Target, an adenine methyltransferase: MSWSEDKLFSSKKQDWGTPWSFFNKINDEFNFVLDAAASAENHKCVLYLTRNALSLPWHKISRGEAVWLNPPYGREVGKWIEKSYWESTKGCTVVCLTFARTDTKWWHDWAMRAAEIRLVRGRIKFQKAPNSAPAPSCLLIFDEKRRTPRFSAMER

Starting design, a 90-residue minibinder: MSDDDDRPRAPSPARDRKGRPGYASVLLADPAKPDEAIAILRLYADGTVEVQPFTGDGPLPDPRRVPASELTEVEARAIAALLEYLASRR

A model of the two together, with the target as the first chain:
């Protein structure tokens, strides 16, 4: 188990919300309709999913509009990234904020199918986290129009 | 809100005009079982509300669109909460 997964398995990680200043920059670009991994206390879209999100059809719920994803980290991250890819083949854009874990199987199996991988310069200070993010972050942008990623960068 | 053609449930194209949907959405939970969603409510700018039934397997077909005056009390409370949430984000 990696160092990052150990940090992400704490129950308090589920309360780590994306800072609004960071989310708003991305939302200006994509206009998200659905927050796919959220809670009543921590959601970035008025329409959000909690439990069972992996079994639900995001593309139908969003009616093809963009989906925001900040997945629970740990052993299940790969399942969330895989689902992001499949949902994007069904007519929606999925933008996933995750740590840039290029050494993992799920990175090579699924993240490398994104249309764009946007690297975040600096460390994100997640809401309710005691410190800035323990690892570099990226956006995985899944878009059915492109399945070979181009790389780009942004500031935190 | 374009209803000038009879496109049955075409989901996306009108929303791409500004990159924003023409409505705001919220899940309606079962009052007796708060973890179980029973509908998606979509509030449009003209004040009408689309009610789309929802199950554990996702949204069901054939939503209906009604004036706010025809909402049930539970639906109206969810719309009020949606409006309060949107106002807090401005």
């Amino acid at each position: 188990m990696s160092w990052s997964e150990d940090k992400l398995f704490s129950s308090k990680k589920q309360d780590w919300g994306t800072p609004w200043s960071f989310f708003n920059k991305i939302n200006d670009e994509f206009n998200f309709v659905l927050d796919a991994a959220a809670s009543a206390e921590n959601h970035k879209c008025v329409l959000y999913l909690t439990r069972n999100a992996l079994s639900l059809p995001w593309h139908k719920i969003s009616r093809g509009e963009a989906v925001w994803l900040n997945p629970p980290y740990g052993r299940e991250v790969g399942k969330w990234i895989e689902k992001s890819y499949w949902e994007s083949t069904k007519g929606c854009t999925v933008v996933c904020l995750t740590f840039a874990r290029t050494d993992t199987k799920w990175w090579h199996d699924w993240a490398m199918r994104a249309a764009e991988i946007r690297l975040v310069r600096g460390r994100i200070k997640f809401q309710k986290a005691p410190n800035s993010a323990p690892a570099p972050s990226c956006l995985l942008i899944f878009d059915e129009k492109r399945r070979t990623p181009r790389f780009s960068a942004m500031e935190r | 809100m374009s209803d000038d053609d009879d496109r049955p449930r075409a989901p996306s194209p009108a929303r791409d005009r500004k990159g924003r949907p023409g409505y705001a959405s919220v899940l309606l939970a079962d009052p007796a079982k708060p973890d179980e969603a029973i509908a998606i409510l979509r509030l449009y700018a003209d004040g009408t509300v689309e009610v789309q039934p929802f199950t554990g397997d996702g949204p069901l077909p054939d939503p209906r669109r009604v004036p706010a005056s025809e909402l049930t009390e539970v639906e109206a409370r969810a719309i009020a909460a949606l409006l309060e949430y949107l106002a807090s984000r401005r």

The site on the target mixes helices and loops. It offers hydrophobic side chains (W20, V46, L47, L49, L56, I61) among polar and charged ones (N24, D28, N31, R51, R63, E65). All structures and outcomes here are computed predictions, and none comes from an assay.

Each mutant makes changes to the template, the best binder so far. The first template is the starting design, which the model cannot place reliably on the target.

## Mutant 1

Changing E to D at position 50 and D to L at position 57 seems to diminish predicted affinity. The changes shorten an acid on the binder's third strand and make a loop residue hydrophobic. Neither design docks convincingly, so contacts cannot explain the loss. The template stays.

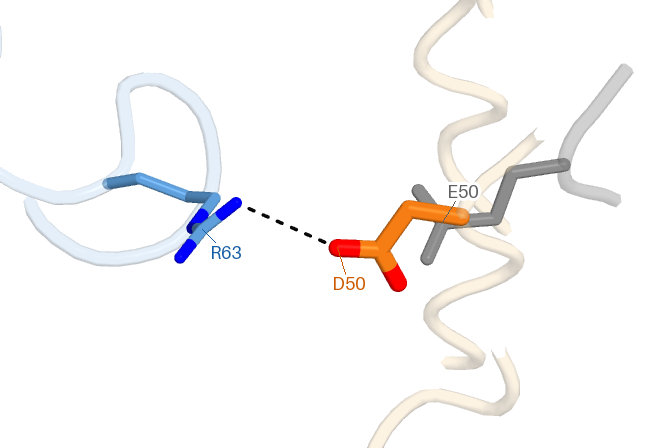
E to D at position 50 near target R63, with the old side chain gray, the new one orange and target residues blue. The close-ups each come from a single predicted structure, whose polar contacts are dashed; only those that persist from model to model count as bonds in the text.

## Mutant 2

The model says L to E at position 82 with Y to R at position 85 weakens the interface. Both put charges in place of largely hydrophobic residues on the binder's helix. That might disturb packing, but there is no trustworthy pose to check. Both are dropped.

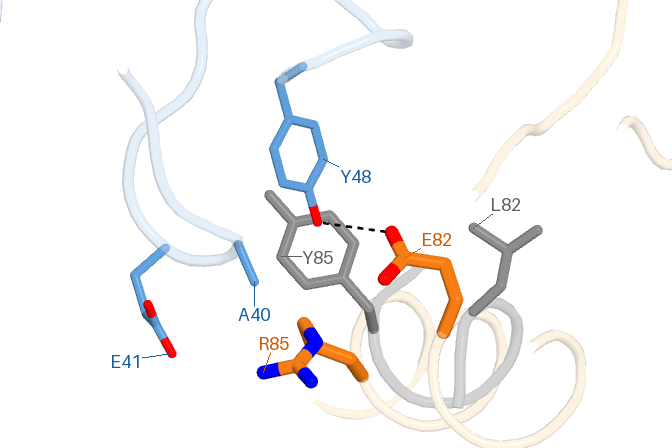
L to E at position 82 and Y to R at position 85 near target A40, E41 and Y48, with the old binder overlaid on the new pose.

## Mutant 3

Introduced into the template, Y to E at position 23 and P to L at position 59 produce no net change in predicted binding. These loop changes leave the binder's placement unresolved, and neither is kept.

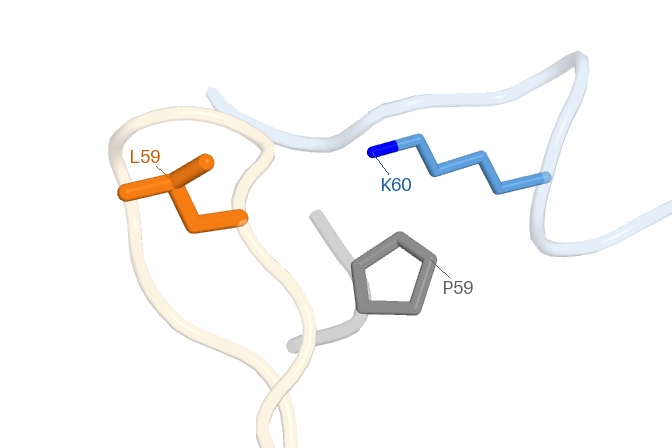
P to L at position 59 near target K60, with the old binder overlaid on the new pose.

## Mutant 4

For P to S at position 59 and L to F at position 82, the model expects binding to hold about level. A more flexible loop residue and an aromatic ring on the helix still give no definite pose. The template stays.

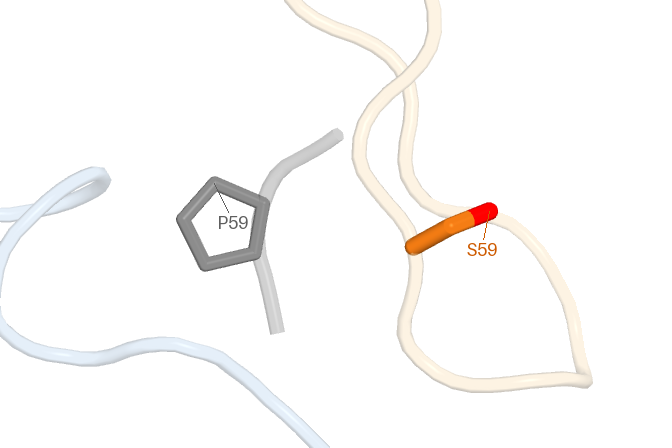
P to S at position 59, with the old binder overlaid on the new pose.

## Mutant 5

The predicted effect of Y to R at position 44 and Y to V at position 85 is negative. The binder loses rings from its second strand and its helix, but its placement is too uncertain to suggest a cause. Neither change is kept.

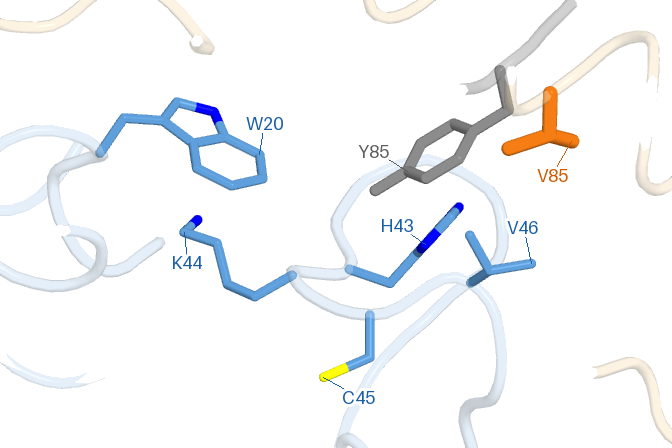
Y to V at position 85 near target W20, H43, K44, C45 and V46.

## Mutant 6

With the template as the baseline, L to F at position 27 and V to E at position 74 raise predicted affinity greatly. A well-defined pose appears, with F27 on the binder's first strand lying against target L47 and L49. Binder E74, on the helix, makes no lasting contact with the target. The broad ring plausibly anchors the binder on these leucines, though the pair leaves each change's share unknown. This mutant becomes the template.

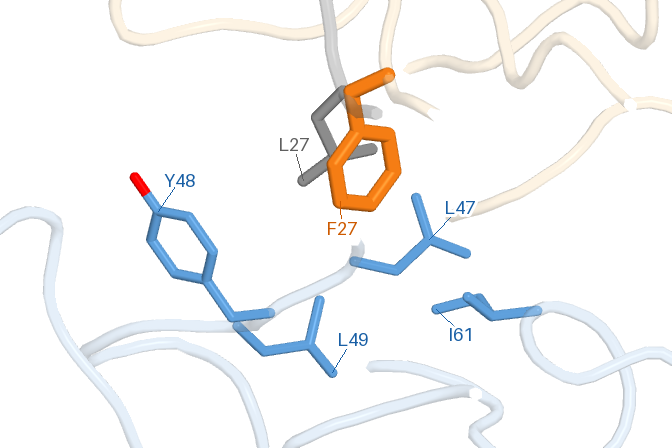
L to F at position 27 among target L47, Y48, L49 and I61.

## Mutant 7

Changing P to G at position 11 and S to A at position 25 seems to leave predicted affinity intact. Alanine rests on target L47 as serine does. Binder positions 11 and 20 stop packing against target N31, while binder P21 takes up that contact and binder Y23 reaches target E65. These trades may cancel, and the template stays.

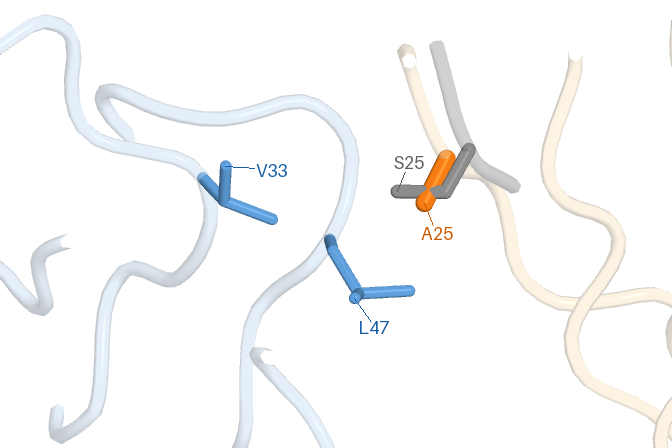
S to A at position 25 near target V33 and L47.

## Mutant 8

The model says P to I at position 8 with P to A at position 59 severely weakens the interface. In the template, binder P8 sits against target W20, and binder P59 against target P57, K60 and I61. The mutant no longer docks reliably and is discarded. Proline offers both a nonpolar ring and a stiff backbone, and either could matter in these loops.

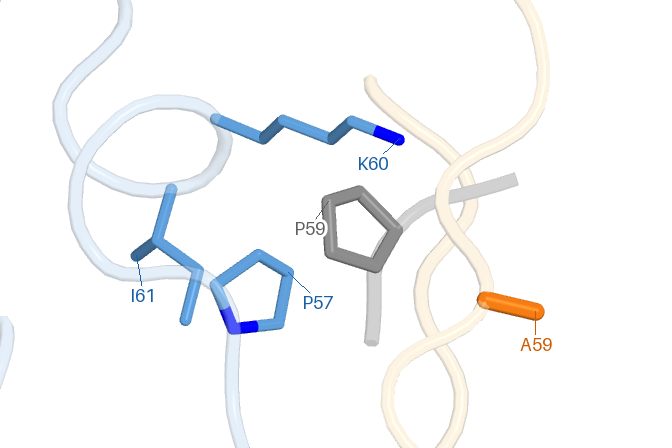
P to A at position 59 near target P57, K60 and I61, with the mutant overlaid on the earlier pose.

## Mutant 9

Introduced into the template, S to A at position 25 and A to R at position 29 produce a predicted gain in binding. Binder A29 has no stable partner, whereas the longer R29 lies against target Y48 and hydrogen-bonds to its backbone. Binder A25 only grazes target V46 and L47. Elsewhere, binder F54 gains target L56, while binder R17 and K18 lose contacts with target E29. Arginine's reach is a likely explanation, although it is not tested alone. Both first-strand changes carry forward.

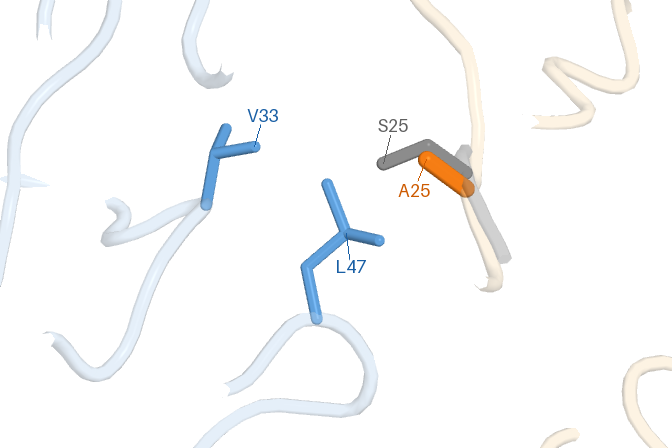
S to A at position 25 beside target V33 and L47.

## Mutant 10

For R to F at position 29 and I to R at position 40, the model expects binding to fall sharply. Phenylalanine cannot donate the hydrogen bond to target Y48, and arginine puts a charge where binder I40, on the second strand, meets the hydrophobic target I61. Either could explain why the pose becomes uncertain. The template stays.

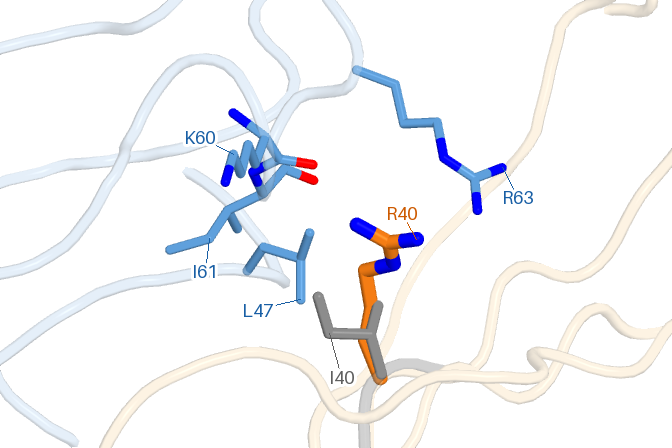
I to R at position 40 near target L47, K60, I61 and R63, with the mutant overlaid on the earlier pose.

## Mutant 11

The computed effect of R to L at position 9 and D to S at position 35 is negative. Two loop salt bridges disappear, binder R9 to target D28 and binder D35 to target R51, and neither replacement finds a partner. The pose moves, and binder residues 6 to 8 lose contacts with target W20, S21 and N24. The charge pairs may help position the loops. Both changes are dropped.

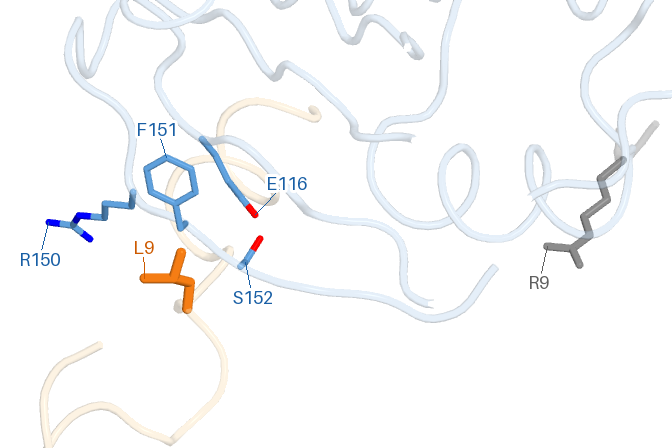
R to L at position 9 with target E116, R150, F151 and S152, the old binder overlaid on the new pose.

## Mutant 12

Against the template, R to Q at position 20 and D to N at position 35 lower predicted affinity steeply. Binder Q20 loses arginine's hydrogen bond to the backbone of target R63. Binder N35 gives up the bridge to target R51 and merely brushes target T50. Neutral amides appear to be poor substitutes at one or both positions, and neither is kept.

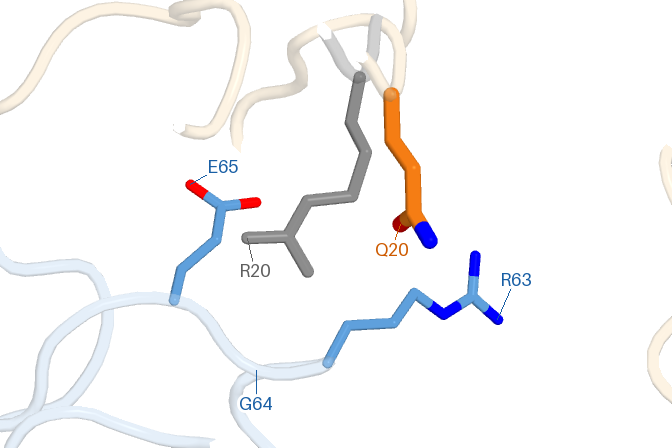
R to Q at position 20 near target R63, G64 and E65.

## Mutant 13

Changing P to R at position 13 and Q to E at position 52 seems to enhance predicted affinity. On the binder's third strand, the hydrogen bond from Q52 to target R63 becomes a salt bridge, adding charge attraction with little change in shape. Position 13 has no consistent target contact either way, but nearby binder P11 now settles against target N27 and N31, so both changes may contribute. Both enter the template.

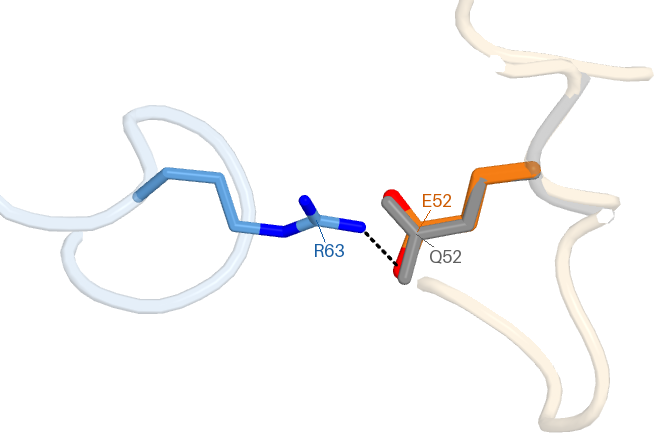
Q to E at position 52 beside target R63.

## Mutant 14

The model says R to S at position 9 with P to D at position 11 weakens the interface. Serine loses the bridge to target D28 and only skims target N24, while aspartate loses proline's packing against target N27 and N31. Backbone hydrogen bonds from binder S12 and R17 also go. A more negative loop may be ill suited to the acidic target D28 and E29. The template stays.

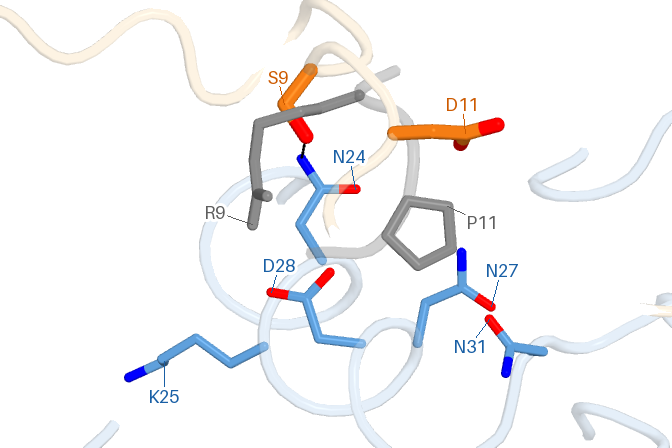
R to S at position 9 and P to D at position 11 near target N24, K25, N27, D28 and N31.

## Mutant 15

Introduced into the template, R to K at position 17 and F to W at position 27 produce a large predicted loss in binding. Binder W27 keeps target L47 and L49 and adds packing and a hydrogen bond with target Y48. Binder K17, however, loses arginine's contacts, including bridges to target E29 and E116, and binder K18 lets go of target residues 29 to 31. Lysine keeps the charge but lacks arginine's broad bonding group, which may explain the loss, though tryptophan's bulk could also contribute. Neither is kept.

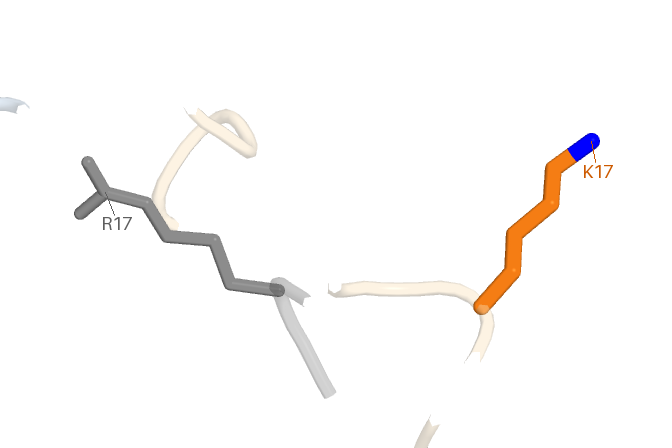
R to K at position 17, with the old binder overlaid on the new pose.

## Mutant 16

For P to G at position 11 and T to D at position 55, the model expects binding to rise. The pose shifts, and binder position 11 leaves target N27 and N31 to form backbone-to-backbone hydrogen bonds with target K44 and V46. Binder D5, D6 and A10 gain contacts with target N24, S21 and C45 respectively, while binder S12, D16 and R17 lose hydrogen bonds. Binder D55 just reaches target L56.

Glycine's flexibility and backbone NH, both absent in proline, may permit this pairing. Yet the same glycine finds no partner in mutant 7, so its role probably depends on D55 or the intervening changes. Both changes carry forward.

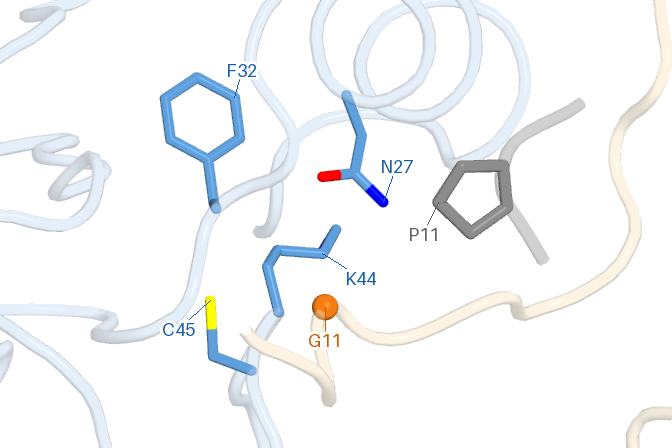
P to G at position 11 near target N27, F32, K44 and C45, with the old binder overlaid on the new pose.

## Mutant 17

The predicted effect of R to K at position 7 and Y to F at position 44 is neutral. Binder position 7 bonds to target N24 through its backbone, which lysine preserves, and position 44 gives up only a glancing contact with target R63. The template stays.

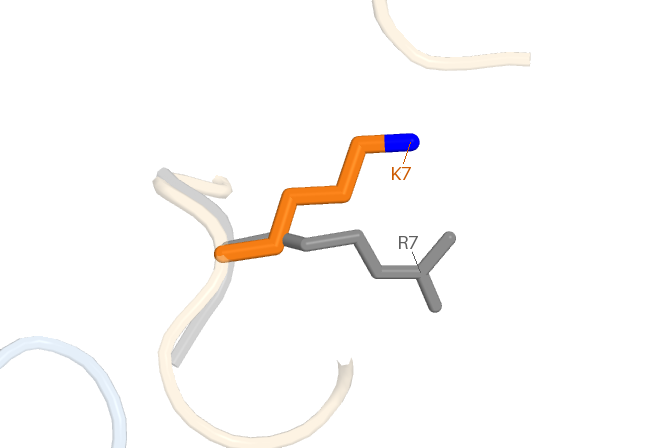
R to K at position 7 of the binder.

## Mutant 18

With the template as the baseline, R to M at position 7 and F to H at position 54 greatly lower predicted affinity. The smaller, more polar histidine scarcely meets target L56 and I61, where phenylalanine sits snugly. Binder M7 loses the backbone bond to target N24, and binder D5, D6 and A10 lose contacts too. Since lysine is tolerated, positive charge at position 7 may help hold this loop. New packing by binder F27, L82 and Y85 apparently cannot compensate, and both changes are dropped.

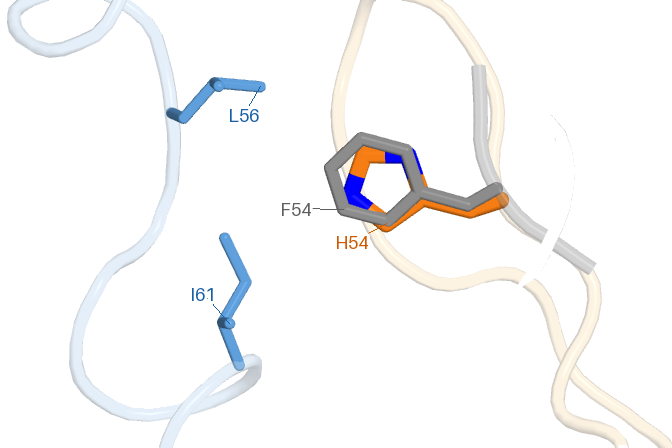
F to H at position 54 beside target L56 and I61.

## What the target wants

The best design is mutant 16, which has a confidently modelled interface and is predicted to bind far better than the start: MSDDDDRPRAGSRARDRKGRPGYAAVFLRDPAKPDEAIAILRLYADGTVEVEPFDGDGPLPDPRRVPASELTEEEARAIAALLEYLASRR

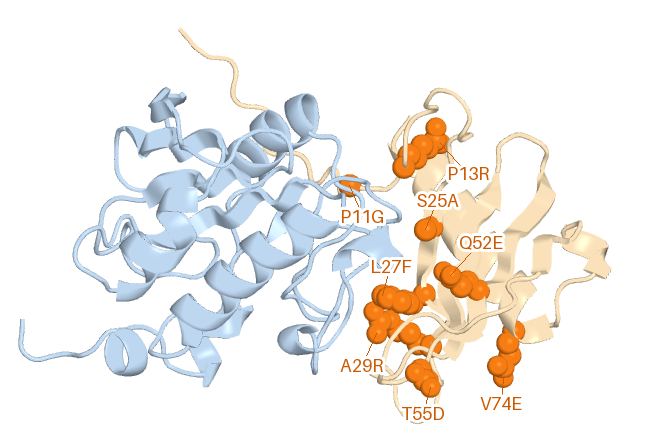
The final complex, with the target pale blue, the binder pale orange and side chains that differ from the start as orange spheres.

The retained changes give the binder G11, R13, A25, F27, R29, E52, D55 and E74. Because they arrive in pairs, their individual roles are inferred.

The predictions favor a hydrophobic binder face: F27 on target L47, Y48 and L49, with I40, F54 and P59 gathered around target I61. Beside it they favor matched polar groups, with binder R29 and R20 bonding to the backbones of target Y48 and R63, and binder E50 and E52 pairing with that arginine's charge. In the binder's N-terminal loop, they favor arginine or lysine at position 7, P8 on target W20, R9 opposite target D28 and, in this background, G11 along the backbone of target K44 and V46.

The predictions disfavor charged or polar replacements in the hydrophobic face, losing the prolines at positions 8 and 59 together, and neutralizing salt bridges. They also suggest caution with conservative swaps, since lysine may not replace an arginine whose side chain holds several partners.